# Fitting an antibody to a DUF551 protein

The starting design is an antibody Fv that sits over a stretch of strands and loops on a DUF551 domain-containing protein from Enterobacterales.

Target sequence: MNWTSVKFKMPETTKMISWFIVNTAKGVGVTTYSPLDGFSTTVFIDNSEYHGVEVTHWIPIPPPPAE

Starting design: VH: QVQLVQSGAEVKKPGASVKVSCKASGYSFLNHFVHWVRQAPGQGLEWMGRIDPALGDTKYAPRLQDRVTMTRDTSTSTVYMELSSLRSEDTAVYYCARLSIIDRVYWGQGTTVTVSS VL: DVVMTQSPLSLPVTLGQPASISCKSSQSFDDEDRSLGFNWFQQRPGQSPRRLIYEISKRDSGVPDRFSGSGSGTDFTLKISRVEAEDVGVYYCMQQYQYPFTFGQGTRLEIK

Modelled complex:
């Protein structure tokens, strides 16, 4: 999987809230995206919660491994 | 702190256009949609549309889609709403807002647009 | 479009008495995903709107606990347990789970 820049494309999702791996100035973390209001202002990095952090890139969270 | 600061009041003639600005600060401008909502005097709220500031992608209310255009300037963190072919029924307060499902909601102070001959 | 229908449209209330506002939607909020998009807003005279309730029943930051939201399916209610003078204004239900986003007509709450 490759990073996608928010300047190129936003996630295409059908659920009102979905989780993504995101790149930020504070590091790589996870946050939520809604196709109706964008990325959450809250990003989780290394068990810490950061607010107001800009997401620059995203990757879909892969499904759990089989078996 | 999050702020949405709108341009000042406008008086227009029927058939003209108006362009209202909304300058965002205190948050990651590219990460959140900006919505426009208007309110005619003594009336309820009407959602007009929204813009994704990262891509400039828009979604408009069907009633207005032929007359409304939303744009943004990422270098100034500013969104714009332009309404053309103005009618007296377009007299309203126009708000920009950062609406959200899971985050806080913020509104601009409103811009009064008066359409009269 | 999802039509949101409020009643009553005018609500005179005596200070300290309860108030109840109904909102009916033309489409069901019968799953957890859609329920995320049901909100109540308050607009005091001369001010921008303010969100009171999100996810049907969750109070937004700084909203007094005398405000409560409830409902399911197509029927939703905002309650104020004891009306105070500062509660004067117009209350709107709103859906934001599909475009175009839509508001109820508004309920004007006044002290009689």
């Amino acid at each position: 999987m490759n990073w996608t820049s928010v300047k190129f494309k936003m996630p295409e999702t059908t659920k009102m809230i979905s989780w993504f791996i995101v790149n930020t100035a504070k590091g790589v973390g996870v946050t939520t995206y809604s196709p109706l209001d964008g990325f959450s202002t809250t990003v989780f990095i290394d068990n810490s919660e950061y607010h107001g952090v800009e997401v620059t890139h995203w990757i879909p969270i892969p499904p759990p491994p089989a078996e | 702190q999050v702020q949405l600061v709108q341009s000042g009041a406008e008086v227009k003639k029927p058939g003209a256009s108006v362009k209202v600005s909304c300058k965002a600060s205190g948050y990651s401008f590219l990460n959140h949609f900006v919505h426009w909502v208007r309110q005619a005097p003594g009336q309820g709220l009407e959602w007009m549309g929204r813009i994704d500031p990262a891509l400039g992608d828009t979604k408009y209310a069907p009633r207005l889609q032929d007359r409304v255009t939303m744009t943004r300037d990422t270098s100034t963190s500013t969104v714009y709403m332009e309404l053309s072919s103005l009618r007296s029924e377009d007299t309203a307060v126009y708000y920009c807002a950062r609406l959200s499902i899971i985050d806080r909601v913020y509104w601009g102070q409103g811009t009064t647009v008066t359409v009269s001959s | 479009d999802v039509v949101m229908t409020q009643s009553p449209l005018s609500l005179p209330v005596t200070l300290g008495q309860p108030a109840s506002i109904s909102c009916k939607s033309s489409q069901s909020f019968d799953d957890e995903d859609r329920s995320l998009g049901f909100n109540w807003f308050q607009q005091r005279p001369g001010q921008s709107p303010r969100r009171l309730i999100y996810e049907i029943s969750k109070r937004d930051s700084g909203v007094p606990d005398r405000f409560s939201g409830s409902g399911s399916g197509t029927d939703f209610t905002l309650k104020i347990s004891r009306v105070e003078a500062e509660d004067v204004g117009v209350y709107y239900c709103m859906q934001q789970y599909q475009y175009p986003f839509t508001f109820g007509q508004g309920t004007r709450l006044e002290i009689k």

Antibody residues carry H: for the heavy chain or L: for the light chain, and unprefixed residues belong to the target. Numbering runs sequentially along each chain.

CDR-H1 lies along the target from P35 to T41 and reaches E54 and V55. CDR-H3 meets M16, I17, D37, S40 and T41, while the light chain covers K15 to I17 and L36. Each variant is compared with the parent sequence, the best design so far. All structures and outcomes here are predictions, not measurements, and real binding may differ.

## Around M16 and I17

Problem: H:N31 pairs with F39 through a backbone hydrogen bond and rests on E54 and V55. H:I101 contacts M16, I17 and D37. What does H:N31E + H:I101T do?

Solution: The variant ranks far worse, and its position on the target is uncertain. Placing an acid near E54 or shrinking a hydrophobic contact could each be costly.

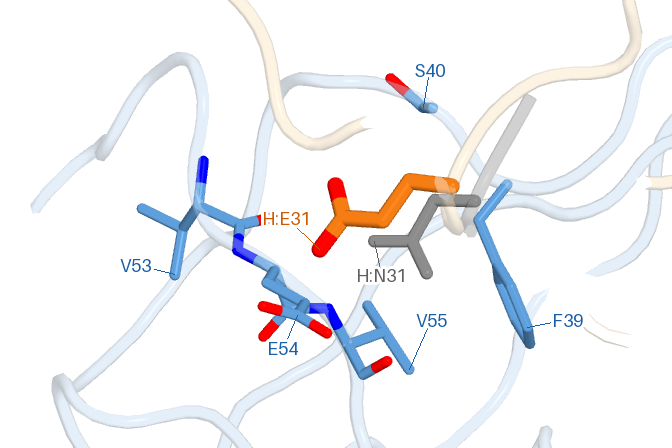
H:N31E overlaid on the parent's pose near F39, E54 and V55, with the old side chain gray, the new one orange and target residues blue. Throughout, dashed lines are the polar contacts of just the one model drawn; the text follows the consensus of the predictions, so the two can differ.

Problem: The ring of L:Y97 lies against M16. How does L:Y97T fare?

Solution: It underperforms in silico, with no dependable placement from which to read contacts. In this parent sequence, the ring may help seat the light chain.

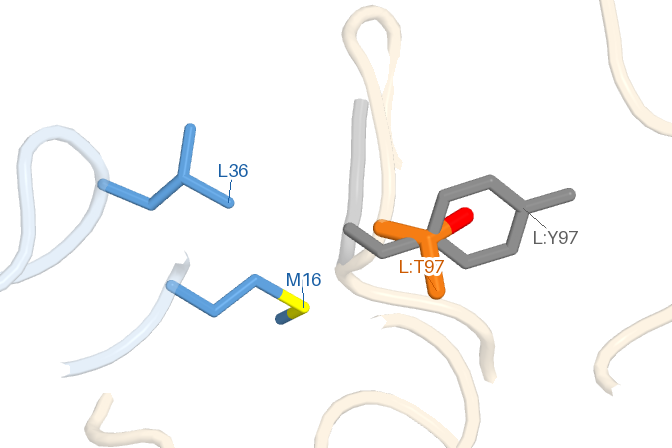
L:Y97T beside M16 and L36.

Problem: H:I101 leans on M16 and I17, and its backbone hydrogen bonds to D37. What follows from H:I101D?

Solution: Predicted affinity decreases sharply, and no clear arrangement emerges. Aspartate probably suits neither the hydrophobic pair nor the negative charge of D37.

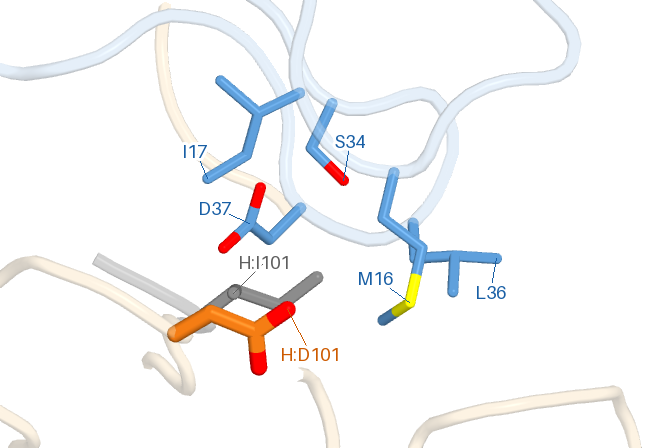
H:I101D overlaid on the parent's pose near M16, I17 and D37.

Problem: H:R50 grazes P35, and L:Y97 contacts M16. What about H:R50K + L:Y97R?

Solution: The pair is computed to be strongly unfavorable, leaving the docking uncertain. A charge against M16 is a plausible cause, but neither mutation is tested separately.

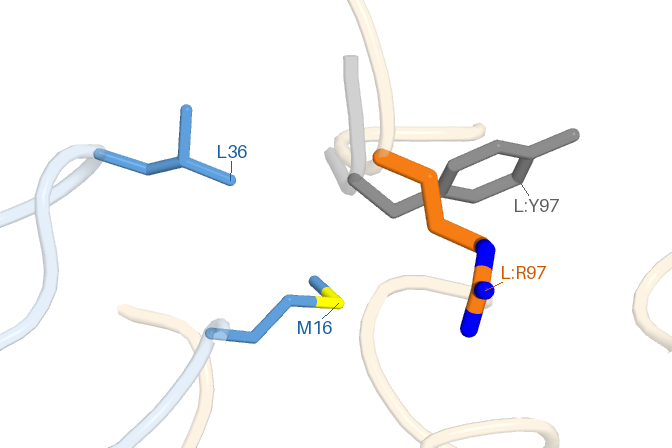
L:Y97R near M16 and L36.

## The flanking loops and D37

Problem: H:L55, in CDR-H2, rests against K9. What happens with H:L55A?

Solution: It ranks better and becomes the parent sequence. Alanine keeps no consistent target contact, but two hydrogen bonds appear elsewhere: H:N31 to the V55 backbone, and the H:F33 backbone to that of D37. Removing bulk may let CDR-H1 settle closer.

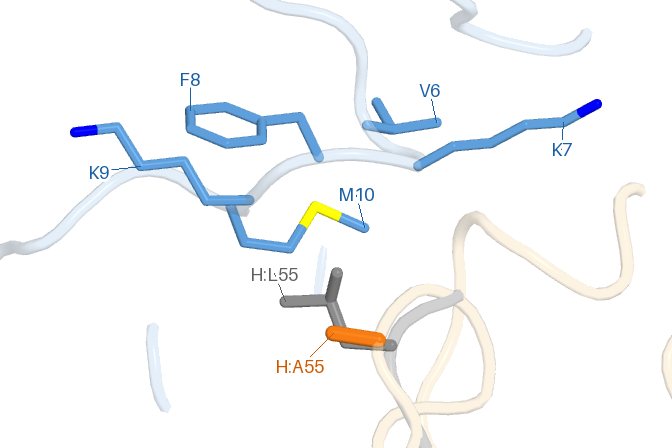
H:L55A beside the target stretch from V6 to M10.

Problem: H:S28 touches E54, H:R50 skims P35, and L:D33 meets K15 and M16, hydrogen bonding to the M16 backbone. How does H:S28H + H:R50L + L:D33N compare?

Solution: It ranks worse. H:H28 and L:N33 add hydrogen bonds to the backbones of G52 and T14, respectively, while H:L50 still only skims P35. However, H:H32 loses its bond to F39 and H:D103 loses contacts with T41. Those central losses may outweigh gains at the rim.

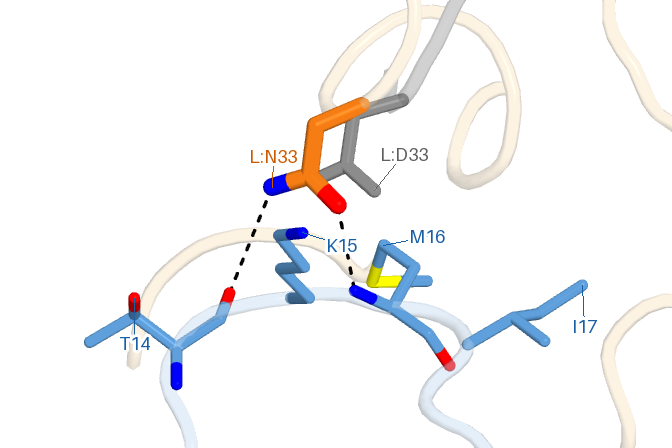
L:D33N with T14, K15 and M16.

Problem: H:H32 hydrogen bonds to the F39 backbone and touches T41, while H:S100 hydrogen bonds to D37. What does H:H32R + H:S100A bring?

Solution: Predicted affinity increases, and both mutations are kept. Arginine retains the F39 and T41 contacts, forms a salt bridge with D37 and bonds to its backbone. Alanine hardly reaches D37. Giving this acid a positive partner likely helps, although the two mutations are not separated.

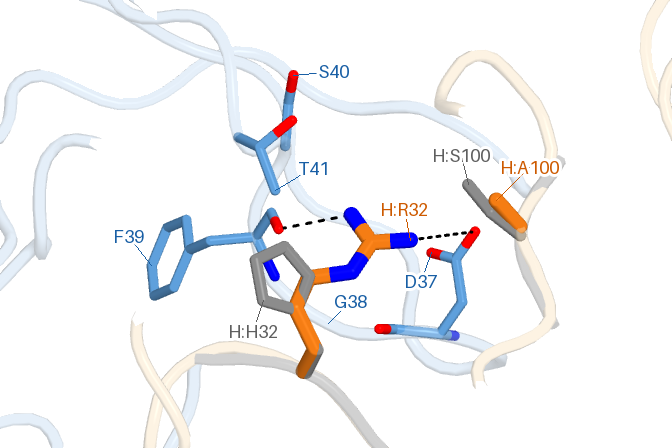
H:H32R + H:S100A around D37, F39 and T41.

Problem: H:S28 sits against E54 and hydrogen bonds to its backbone, and L:Y97 still covers M16. Where does H:S28A + L:Y97T land?

Solution: It outperforms the parent sequence in silico and replaces it. Both smaller residues stay against their partners. L:Y99 gains a hydrogen bond to the L36 backbone as H:H35 loses one, and H:R32 releases the D37 backbone. These exchanges do not clearly explain the gain. Since L:Y97T alone underperforms in the starting design, its effect may depend on the surrounding sequence.

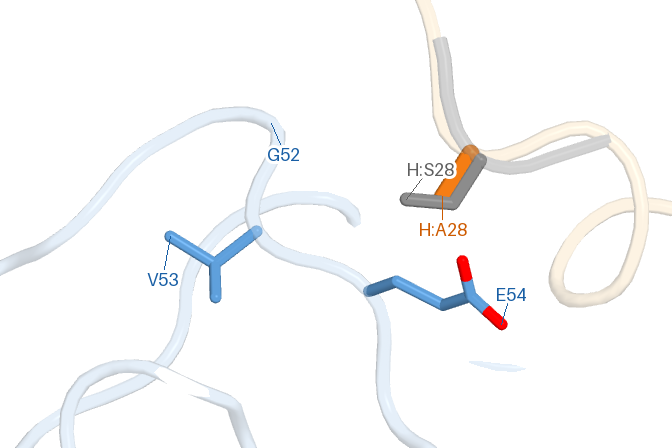
H:S28A near G52, V53 and E54.

Problem: H:A100 brushes D37, while L:D33 contacts K15 and bonds to the M16 backbone. What is the effect of H:A100Y + L:D33R?

Solution: It is predicted to destabilize the complex greatly. H:Y100 presses on D37 and bonds to it through the backbone, while H:R32 loses its packing there. L:R33 bonds to the backbone of T14 instead of M16, and L:T97 leaves M16. Crowding at D37 and repulsion from K15 are both possible causes.

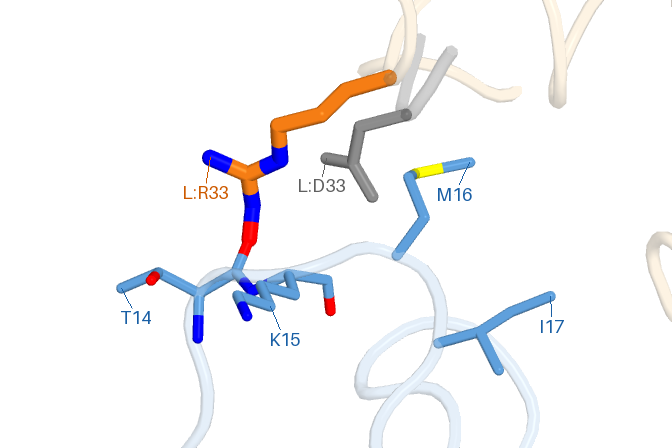
L:D33R alongside T14, K15 and M16.

## From L36 to T41

Problem: L:S35 has no regular target partner, and L:Q96 only grazes M16 and L36. How does L:S35R + L:Q96M perform?

Solution: The pair is computed to be favorable and carries forward. Methionine settles against L36, and H:H35 regains its bond to the L36 backbone. A nonpolar neighbor plausibly suits this leucine, though L:R35, still without a lasting contact, could contribute indirectly.

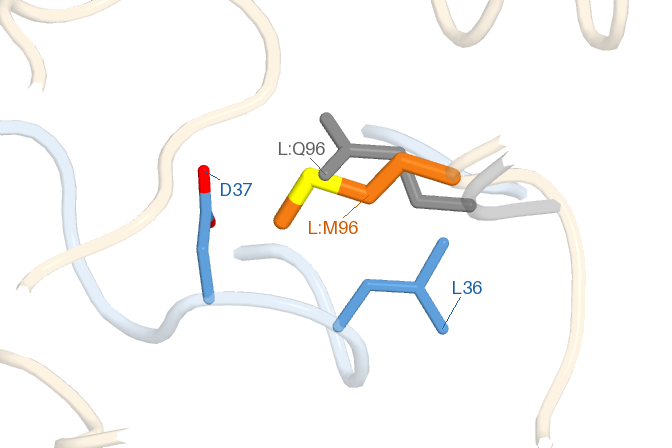
L:Q96M next to L36 and D37.

Problem: H:D103 hydrogen bonds to the side chain and backbone of T41 but lies near the similarly charged D37. What comes of H:D103Y?

Solution: Predicted affinity decreases steeply. Tyrosine bonds to T32 and S40 instead of T41, and L:M96 slips off L36. A compact partner for T41 seems to matter more than relief from charge repulsion.

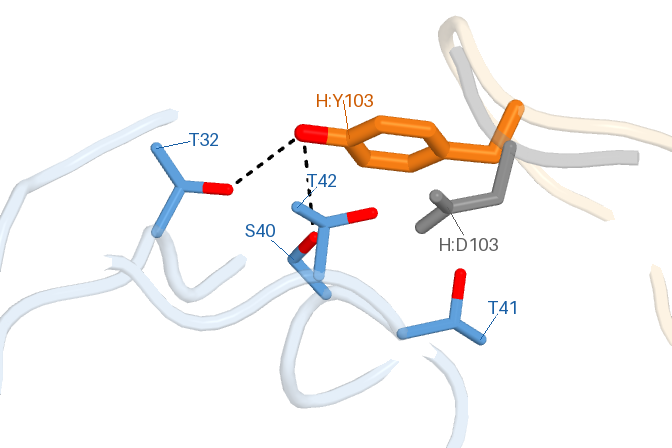
H:D103Y among T32, S40 and T41.

Problem: L:M96 rests on L36. Does L:M96Y change anything?

Solution: It ranks about the same, so methionine stays. Tyrosine keeps the contact and adds a hydrogen bond to the L36 backbone, but H:I101 loses touch with that leucine. The changes may cancel.

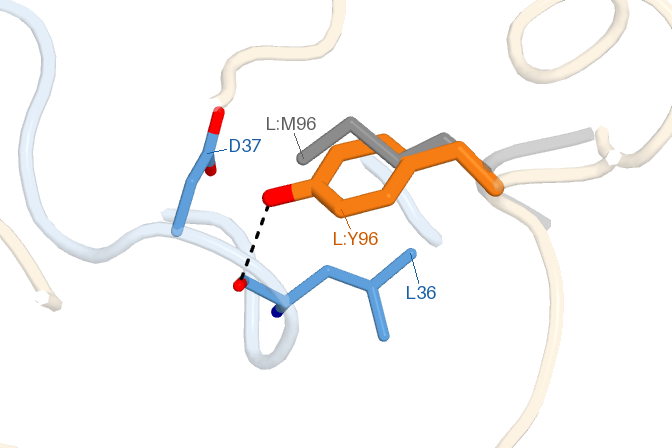
L:M96Y beside L36 and D37.

Problem: H:N31 nestles against F39, E54 and V55, hydrogen bonding to the backbones of F39 and V55. How does H:N31V fare?

Solution: It underperforms by a wide margin in silico. Valine keeps only the E54 contact, and H:F33 loses its backbone bond to D37. Asparagine's small polar side chain probably helps align CDR-H1 in a way that branched, nonpolar valine cannot.

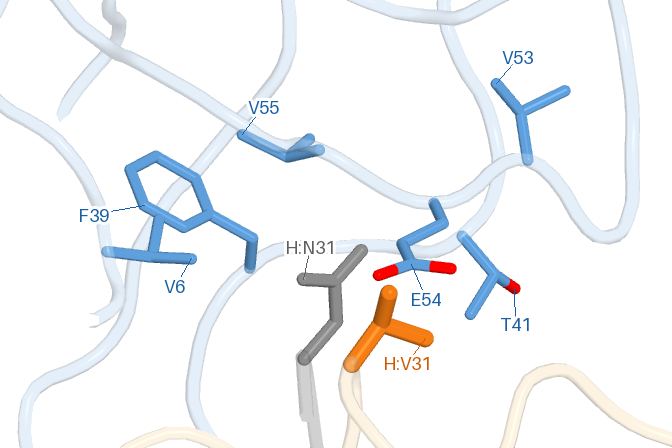
H:N31V with F39, E54 and V55.

## M10 and the neighboring surface

Problem: H:D52 contacts M10, H:R104 has no persistent target contact, and L:F101 lies on L36. What does H:D52N + H:R104G + L:F101L do?

Solution: It is predicted to stabilize the complex and becomes the parent sequence. H:N52 stays on M10, H:G104 remains unengaged, and L:L101 only brushes L36. Elsewhere, H:D103 gains a hydrogen bond to S40 and L:Y99 meets P35. A neutral amide may suit M10 better than an acid, but the credit cannot be assigned to one mutation.

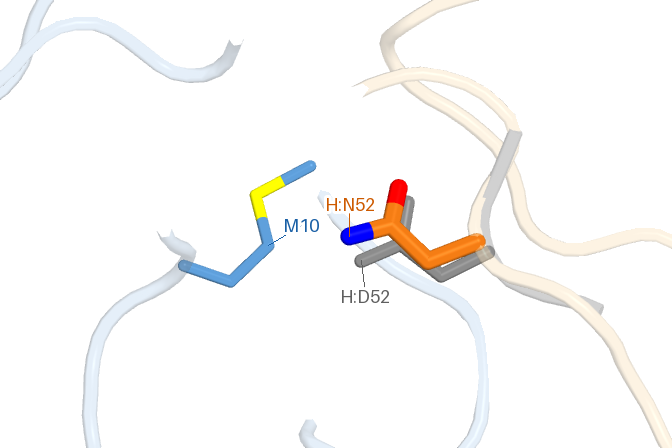
H:D52N next to M10.

Problem: H:R32 forms a salt bridge with D37, H:A100 skims that acid, and H:I101 touches M16, I17 and L36. What about H:R32K + H:A100S + H:I101V?

Solution: Predicted affinity is essentially unchanged, and the parent sequence stays. Lysine preserves the salt bridge and the F39 bond, serine hydrogen bonds to D37, and valine holds M16 and I17 without reaching L36. Similar chemistry appears to do much the same job.

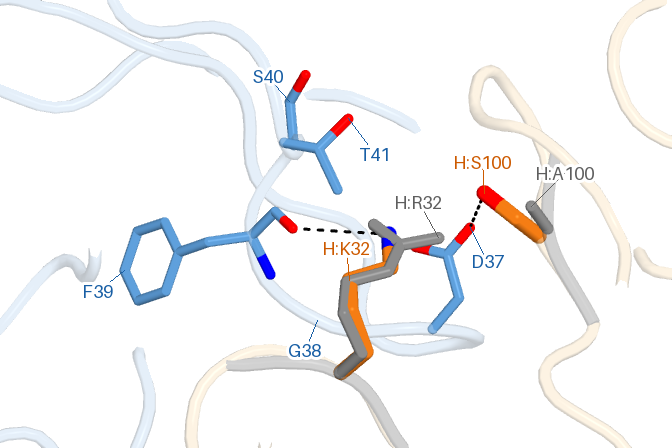
H:R32K + H:A100S around D37, F39 and T41.

Problem: H:N52 rests on M10, and L:L101 lightly touches L36. How does H:N52D + L:L101F compare?

Solution: It ranks far worse. H:D52 still meets M10 and L:F101 returns to L36, but packing is lost between L:M96 and L36, L:Y99 and P35, and H:F33 and Y33. The charge, the larger ring or both may disturb the fit. Because H:G104 remains, it seems insufficient by itself to explain the earlier gain.

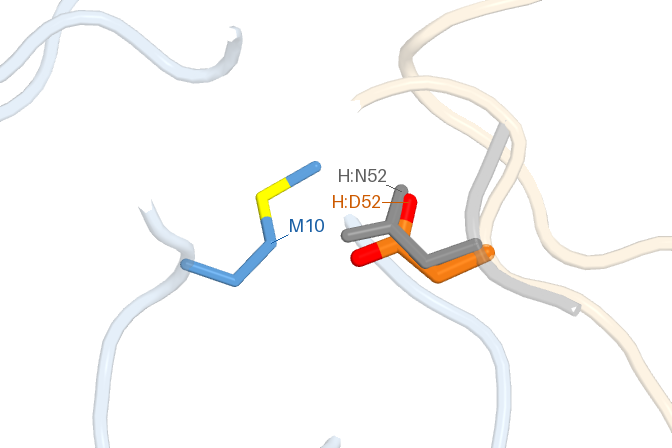
H:N52D beside M10.

## The whole interface

The best design combines H:S28A + H:H32R + H:D52N + H:L55A + H:S100A + H:R104G with L:S35R + L:Q96M + L:Y97T + L:F101L. It ranks far better than the start, and its interface is predicted with confidence.

Final design: VH: QVQLVQSGAEVKKPGASVKVSCKASGYAFLNRFVHWVRQAPGQGLEWMGRINPAAGDTKYAPRLQDRVTMTRDTSTSTVYMELSSLRSEDTAVYYCARLAIIDGVYWGQGTTVTVSS VL: DVVMTQSPLSLPVTLGQPASISCKSSQSFDDEDRRLGFNWFQQRPGQSPRRLIYEISKRDSGVPDRFSGSGSGTDFTLKISRVEAEDVGVYYCMQMTQYPLTFGQGTRLEIK

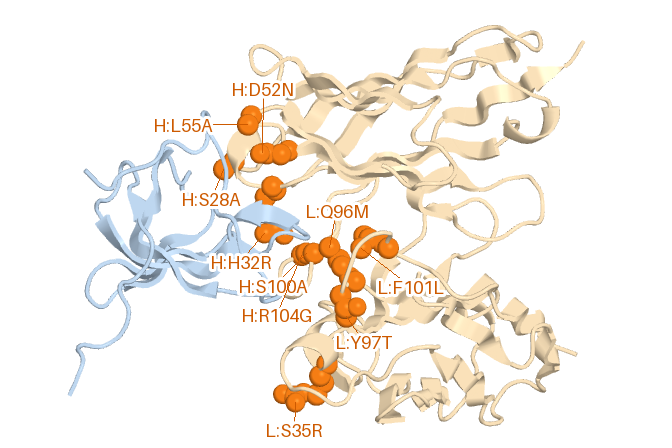
The final complex, with the target pale blue, the antibody pale orange and side chains that differ from the start as orange spheres.

The predictions favor a binder that follows the target's backbone from P35 to T41. CDR-H1 carries much of that contact, with asparagine at H:31 bonding to F39 and V55, arginine or perhaps lysine at H:32 pairing with D37, and aromatic H:F33 spanning M10, Y33 and P35 to G38. Aspartate at H:103 supplies a short polar partner for S40 and T41.

For the hydrophobic patches, they favor a branched nonpolar residue at H:101 against M16 and I17, and methionine or tyrosine at L:96 against L36. Small residues suit H:55 and H:100, while H:N52 and L:L101 are supported as a pair.

The predictions argue against an acid at H:101, valine at H:31 and tyrosine at H:103. With less certainty, since these come in combinations, they also disfavor glutamate at H:31, bulk at H:100 and arginine facing K15 or M16. Extra hydrogen bonds at the rim are not expected to help if they cost the central contacts with D37, F39 and T41.